Fitting a minibinder to a Pseudomonas DUF3841 domain-containing protein

A histidine sits on a helix of this Pseudomonas DUF3841 domain-containing protein, among phenylalanines and near several acidic side chains. A 91-residue minibinder lays its second helix and the following loop across this site. All structures and changes in binding described here are computed, not measured.

The target sequence is MLHWSLTFDIQKWQMEFSKNGRVKCWTLIERSTWQLLETEGVLTCPISAANDDPIFQDAYAWMKHSMASAGILAPEPGLTPWWCWVRCGENHPEPYIEDAEGLHDPVVLQLSVPAEQIVLSCFDLWHFVLNKCYVWASELDEQDFDRAMENAEEGSDAASKLQRRMQKSWSAVFELDQTAVDMGPFEAKSIQGCFWTLRLADVTAVIERDALTSHH

The starting binder is MAKSKYEEFEEEQEELMEEQEEEYEEVMEEYEEEVEGADEEEVKKARKKARKKARKAQKKFLLIYIELLRKFPGHPLQPDSVFIFLDFPFD

Predicted complex (target, then binder):
Amino acid sequence: MLHWSLTFDIQKWQMEFSKNGRVKCWTLIERSTWQLLETEGVLTCPISAANDDPIFQDAYAWMKHSMASAGILAPEPGLTPWWCWVRCGENHPEPYIEDAEGLHDPVVLQLSVPAEQIVLSCFDLWHFVLNKCYVWASELDEQDFDRAMENAEEGSDAASKLQRRMQKSWSAVFELDQTAVDMGPFEAKSIQGCFWTLRLADVTAVIERDALTSHH
Amino acid sequence: MAKSKYEEFEEEQEELMEEQEEEYEEVMEEYEEEVEGADEEEVKKARKKARKKARKAQKKFLLIYIELLRKFPGHPLQPDSVFIFLDFPFD
């Protein structure tokens, strides 16, 4: 069956990264969000909290559909997933709180998330989804796609077919052992995760900025 | 104080975004010059040429941005850290 492999590939890596059925990961949030989690015990993220730019909305919708294909369903309509780091880099799996300058008062939550609730993807290749670019498997594949794009007329069946080919290529973000776009070996990949429900019970550590550390 | 890795990343990202914007402006200026007074077939050909140049630029800058991300591993903290996706006027 030609399309089942995406679902199995996603389950492979969340299980490969799991210990006792759980994935260790980190998410960065505002302290006010952490305080709300402490009070409520469980938080979901409304879609209004996501970036409203149509470019980001299309990419988020694509990820949500991919999660649903893996059997990881939103608990209700109108939500966007939480994002986390499973591995920021080869030698530093957790994110640096010192680099969270996009947040006013950041907190890093270390989490233990059930493997059945999280989808793992390549952070670098995610940017191809965001920018609606083709993810090529080889140099020959890249050249073939570029040639086909040059020859396809706008609005034609050929152009529509190439658009679908491009969208299908994005599944490579989930295939962490592949070298699409010469992204290097599995060990070098930055790995992100998406899940629907942030739970206080899943928090294993809270990391805060050192008061003596200078601001960036 | 020494410049943080995040500040260094932000500066390189801003420079890259400016270069991309300049390249898109050059493509657009060339296109506008080519279509001035052109018939429908000439406009269609010029549009196809401009779109090809824009796609090449987009891919070039995306790859450069990814190399920048590799210099600062774990630094971009949100998955929506992305290059400006400039809608070329033909899309």
């Amino acid at each position: 069956m030609l399309h089942w492999s995406l679902t199995f590939d996603i389950q492979k890596w969340q299980m490969e990264f799991s210990k006792n059925g759980r994935v260790k990961c980190w998410t960065l949030i505002e302290r006010s969000t952490w305080q709300l989690l402490e009070t409520e015990g469980v938080l979901t993220c409304p879609i209004s909290a996501a970036n409203d730019d149509p470019i980001f909305q299309d990419a988020y919708a694509w990820m949500k559909h991919s999660m649903a294909s893996a059997g990881i369903l939103a608990p209700e309509p109108g939500l966007t997933p939480w994002w986390c780091w499973v591995r920021c880099g080869e030698n530093h799996p957790e994110p640096y709180i010192e680099d969270a300058e996009g947040l006013h008062d950041p907190v890093v939550l270390q989490l233990s998330v059930p493997a059945e609730q999280i989808v793992l993807s390549c952070f670098d290749l995610w940017h191809f989804v965001l920018n609606k670019c083709y993810v090529w498997a080889s140099e020959l594949d890249e050249q073939d796609f570029d040639r086909a794009m040059e020859n396809a007329e706008e609005g034609s069946d050929a152009a529509s077919k190439l658009q679908r080919r491009m969208q299908k290529s994005w599944s490579a973000v989930f295939e962490l052992d592949q070298t699409a776009v010469d992204m290097g070996p599995f060990e070098a990949k930055s790995i992100q995760g998406c899940f629907w429900t942030l739970r206080l019970a899943d928090v294993t550590a809270v990391i805060e900025r050192d008061a003596l550390t200078s601001h960036h | 104080m020494a410049k943080s890795k995040y500040e260094e990343f932000e500066e390189e990202q801003e420079e890259l975004m400016e270069e991309q914007e300049e390249e898109y402006e050059e493509v657009m200026e060339e296109y506008e010059e080519e279509v001035e007074g052109a018939d429908e077939e000439e406009v269609k050909k010029a549009r196809k040429k401009a779109r090809k140049k824009a796609r090449k630029a987009q891919k070039k800058f995306l790859l450069i941005y990814i190399e920048l991300l590799r210099k600062f591993p774990g630094h971009p903290l949100q998955p929506d850290s992305v290059f400006i996706f400039l809608d070329f006027p033909f899309d």

Substitutions always refer to the binder, and each step modifies the incumbent, the best design so far.

What does L69->F/L77->Y/F85->T do to the second helix and loop? Predicted binding is essentially unchanged. F69 rests on target F123 and H127, as leucine did. Y77 gives up target L28 and A100 and only grazes W85, while T85 trades packing on target I55 for a hydrogen bond to N131. Gains and losses may cancel, and the starting design stays.

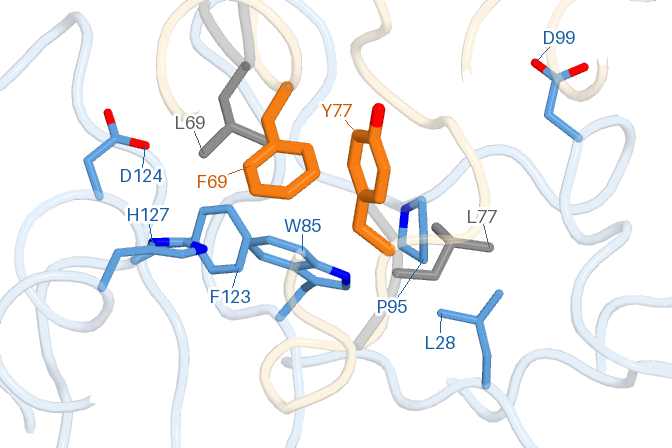
L77->Y and L69->F are shown near target L28, W85, F123 and H127, with old side chains gray, new ones orange and target residues blue. These views use one predicted model apiece and draw its polar contacts as dashes; the description keeps to bonds found in a majority of the models.

Does R51->L, in the second helix, make a difference? The prediction hardly moves. Arginine formed a salt bridge with target E154, which leucine merely brushes. That bridge seems dispensable, perhaps because binder R47 also pairs with E154.

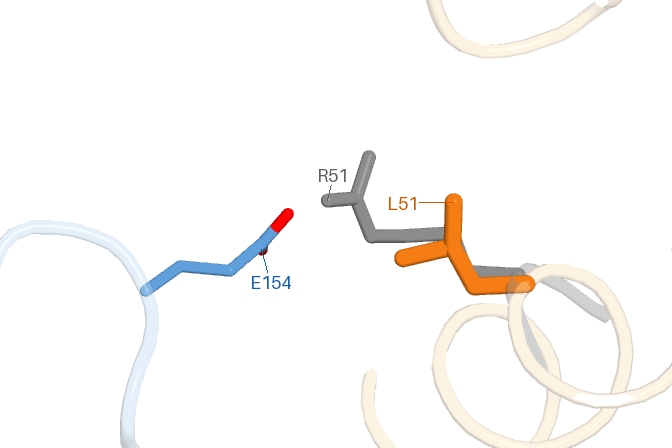
R51->L is shown beside target E154.

How does R55->F/I66->M fare further along that helix? It comes out behind in the prediction. F55 keeps arginine's contact with target M149, and M66 adds target H127 to isoleucine's partners D124, F128 and M183. The contacts do not explain the drop, though removing a positive charge near an acidic surface may contribute.

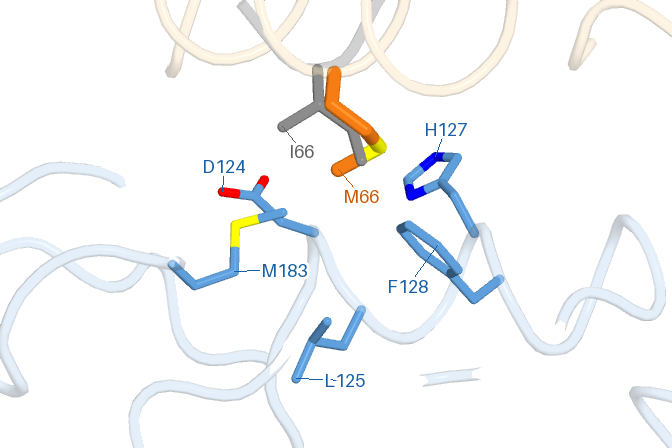
I66->M is shown among target D124, H127, F128 and M183.

What about Q58->K/L77->M/F83->L, spanning helix and loop? Predicted binding is improved, and this becomes the incumbent. K58 preserves glutamine's hydrogen bond to the target N131 backbone and its packing on C133, and now also lies against N131. M77 retains target L28 and A100, extends to E101, G102 and L103, and makes a backbone hydrogen bond to W85. Position 83 has only a glancing contact before and after. Flexible methionine may fit this surface better than branched leucine, but no single substitution can take the credit.

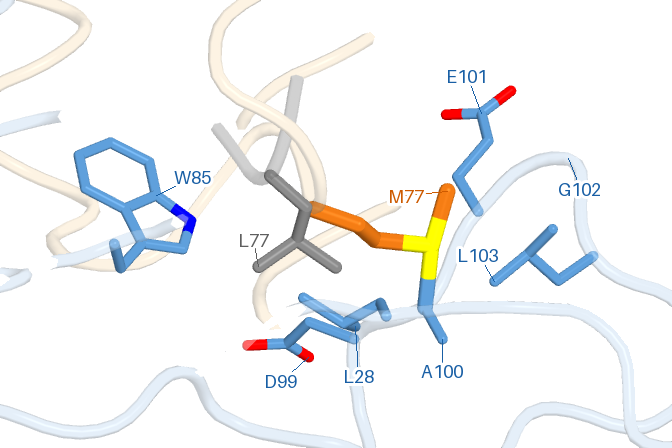
L77->M is shown with target L28, W85 and A100 through L103.

What happens with the aromatic pair L63->F/G74->Y? Predicted affinity is lower. Helix position 63 leaves target W136 for V181, while Y74 in the loop settles against target Y96, which glycine scarcely reached. Binder K44 loses its salt bridge to target E153, and binder E7 comes close to the like-charged target E101. These costs may outweigh the new packing.

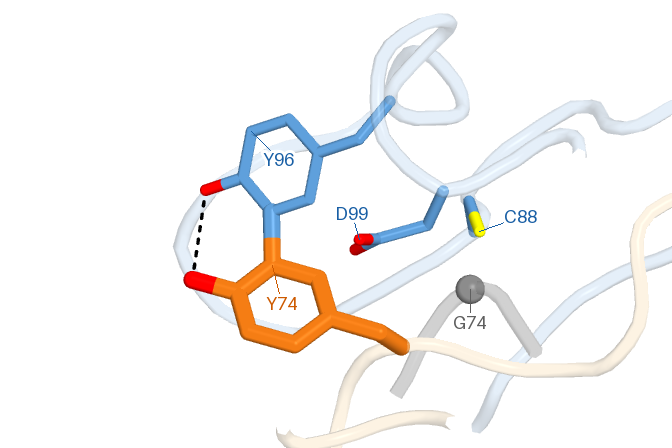
G74->Y is shown near target C88, Y96 and D99.

Would L63->M/F85->N behave differently? It too underperforms in silico. M63 moves from target W136 to F128 and V181, N85 loses phenylalanine's faint contact with target N131, and the binder shifts. Both replacements for L63 abandon W136, suggesting that leucine fits best, although neither was tested alone.

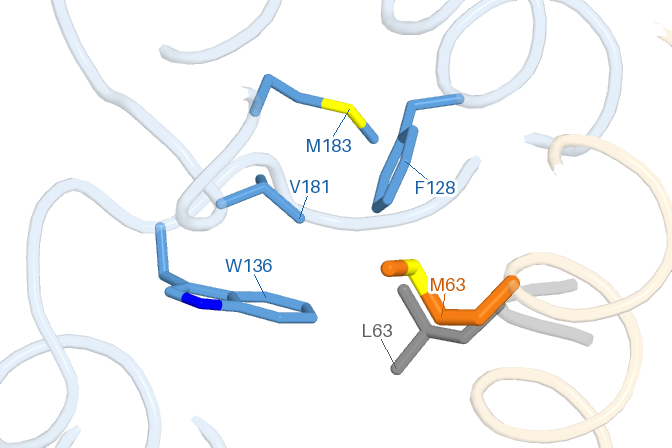
L63->M is shown with target F128, W136, V181 and M183.

What follows from P76->G, alone in the loop? It comes out ahead in the prediction and is carried forward. Proline only skimmed target W85 and F123, and glycine only skims F123, so the changes that matter probably lie elsewhere. The binder repositions, bringing P73 onto target H92 and M77 onto target W83, while M77 loses its backbone bond to W85. Replacing a rigid ring with glycine plausibly lets the loop settle better.

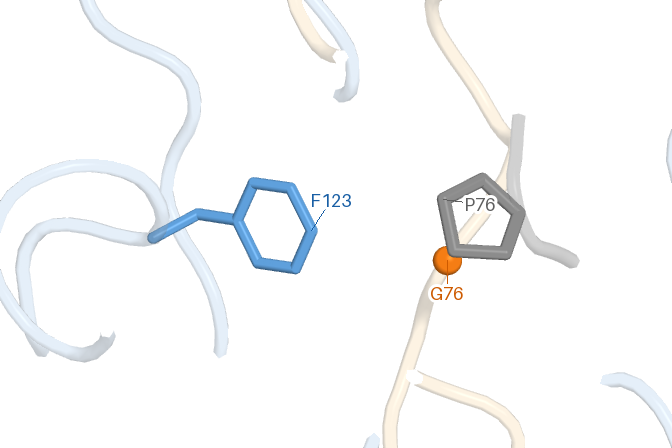
P76->G is shown beside target F123.

How does the target receive Y6->R/L62->E/I66->L, across both helices? Predicted binding is reduced. R6 keeps target E101 but loses G102, L66 loses target M183, and the pose moves. E62 remains against target H127, F128 and C133 and gains hydrogen bonds to N131 and the F128 backbone. These may not repay the cost of burying a charge where leucine sat, though the other substitutions could also be responsible.

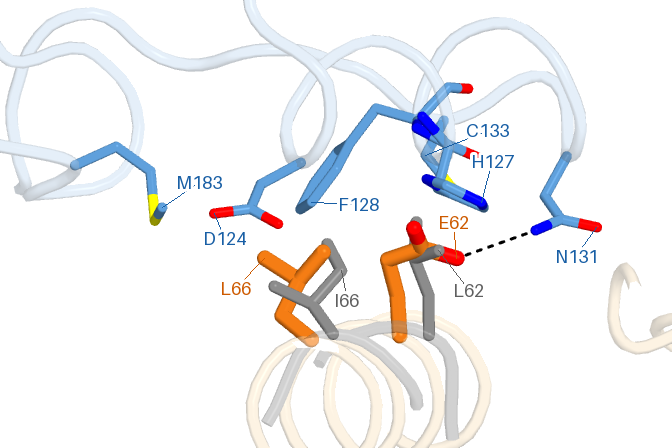
L62->E and I66->L are shown with target D124, H127, F128, N131, C133 and M183.

What if two helix arginines go, with R51->Y/R70->L? The variant falls behind in the prediction. Y51 gives up the salt bridge to target E154. L70 loses both the bridge to target D124 and a hydrogen bond to the M183 backbone. Since R51->L was tolerated, position 70 is the likelier cause, although tyrosine at 51 may have its own cost.

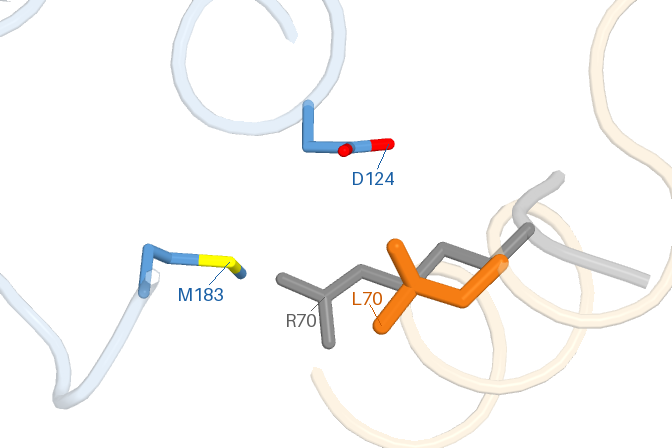
R70->L is shown near target D124 and M183.

And in different company, as Y65->Q/R70->L/I84->V? Again, predicted affinity is lower. Q65 lets go of target H127, L70 forfeits the same polar contacts, and the binder shifts. V84 gains packing on target I55 and F56, where isoleucine had only brushed N131. The recurrence of R70->L strengthens the suspicion against it without proving it.

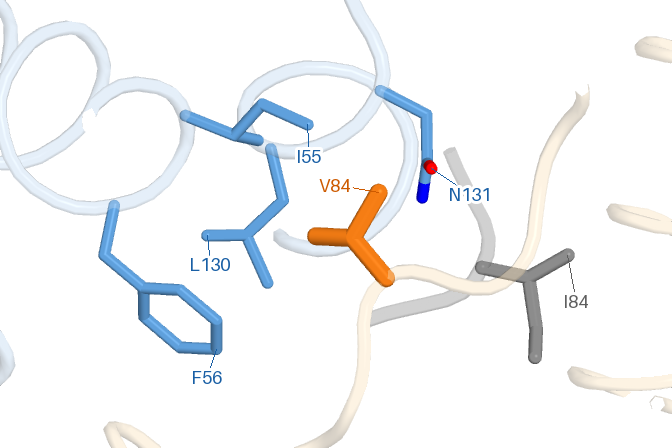
I84->V is shown with target I55, F56, L130 and N131.

Where does the loop pair H75->I/M77->Q lead? Predicted binding stays about level. I75 loosens histidine's contact with target D99. Q77 keeps methionine's packing on target W83, C84 and W85, loses Q192, and hydrogen bonds to the backbones of L28 and W83. A polar side chain of similar reach appears workable here, but the incumbent stands.

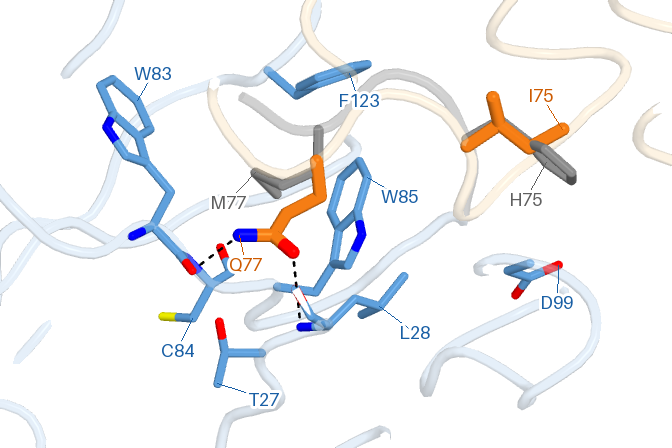
M77->Q and H75->I are shown with target L28, W83, C84, W85 and D99.

What does K5->R do in the first helix? It makes no appreciable difference in silico. Lysine was barely in reach of target E101, whereas arginine lies on target Y96 and forms a salt bridge with D99. Meanwhile binder S4, Y6 and P73 each lose a contact, possibly offsetting the gain.

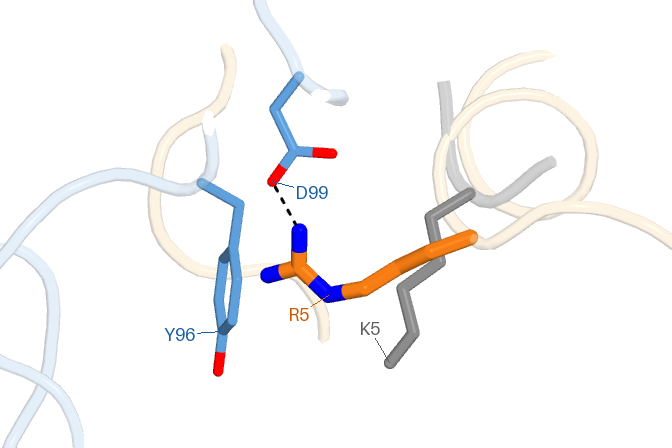
K5->R is shown beside target Y96 and D99.

How does R70->K/H75->I compare? Predicted affinity is much the same. K70 still lies against target D124 but lacks arginine's salt bridge and its bond to the M183 backbone. I75 again loosens its hold on target D99, while binder K5 pairs with that aspartate. Arginine's exact bonds thus seem replaceable, and a long, positive side chain at 70 may be enough.

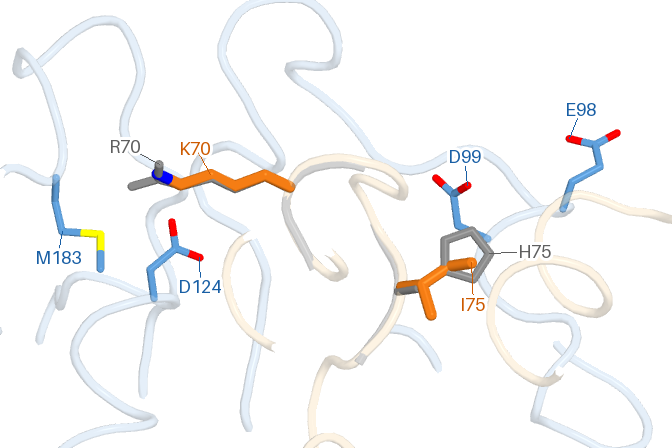
H75->I and R70->K are shown near target D99, D124 and M183.

What does F85->T do by itself? Predicted binding is effectively unchanged. Threonine keeps phenylalanine's packing on target N131 and adds a hydrogen bond to it. This loop position apparently does not need an aromatic ring, and the incumbent remains.

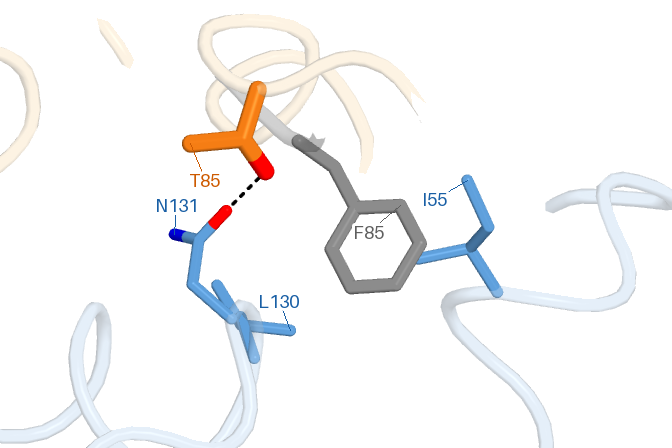
F85->T is shown with target I55, L130 and N131.

How does L69->M/P73->A play out, around the end of the second helix? It roughly ties in the prediction. M69 covers target F123 and H127, as leucine and phenylalanine did, suggesting that several hydrophobic shapes fit. A73 exchanges proline's contacts with target C88 and H92 for W85, and the binder moves to no net advantage.

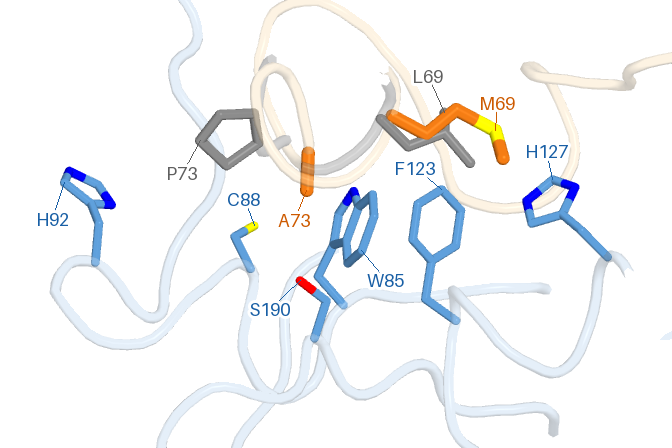
P73->A and L69->M are shown with target W85, C88, H92, F123 and H127.

What comes of Q20->S/Q78->E, in the first helix and loop? It outperforms the incumbent in silico and replaces it. Position 20 has no lasting target contact either way. E78 gives up glutamine's hydrogen bond to target Y60 and its packing on W83, and only grazes L28. Elsewhere, binder R55 gains a salt bridge to target D146, V82 meets target L130, and I66 trades target F128 for H127. The substituted residues' own contacts do not explain the gain, so the effect may be indirect.

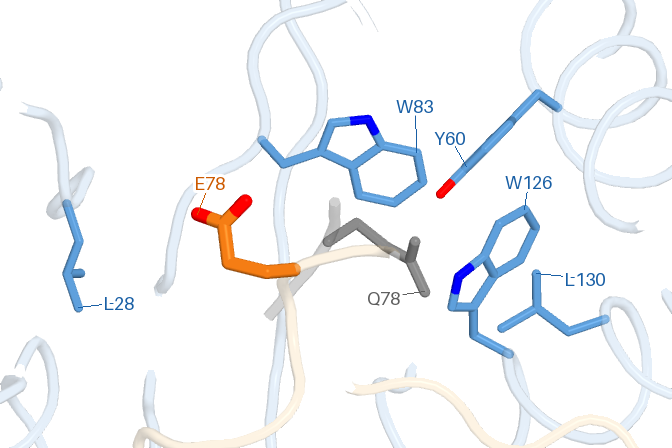
Q78->E is shown near target L28, Y60, W83 and L130.

This design is the best overall, carrying Q20->S/Q58->K/P76->G/L77->M/Q78->E/F83->L. Its predicted binding is far better than that of the start, and its interface is modelled with confidence.

The final binder is MAKSKYEEFEEEQEELMEESEEEYEEVMEEYEEEVEGADEEEVKKARKKARKKARKAKKKFLLIYIELLRKFPGHGMEPDSVLIFLDFPFD

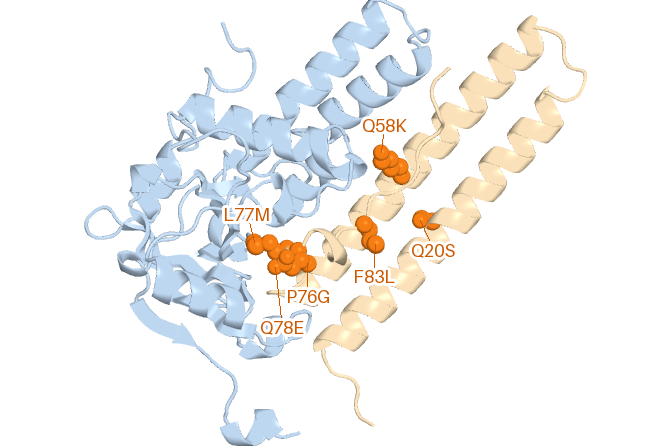
The final complex is shown with the target pale blue, the binder pale orange and side chains that differ from the start as orange spheres.

What, then, does this target want? The predictions favor a hydrophobic helix face, with binder L62, Y65, I66 and L69 around target H127 and L63 against target W136. Positive side chains flank it: binder R47, R51, K52, R55 and K59 meet target acids from E142 to E154, K58 reaches the target N131 backbone, and arginine or lysine at 70 faces target D124. In the loop, they favor glycine at 76, a long, flexible side chain at 77 against target W83 to W85, and hydrophobic V82 and I84 on target F56 and L130.

Binder positions 51, 69 and 85 allow some variety. The predictions lean against a charge at 62, larger residues at 63, leucine at 70 and phenylalanine at 55, although each was tested only alongside other substitutions. An extra hydrogen bond or salt bridge does not guarantee better predicted binding, so judge each substitution by how the whole interface settles.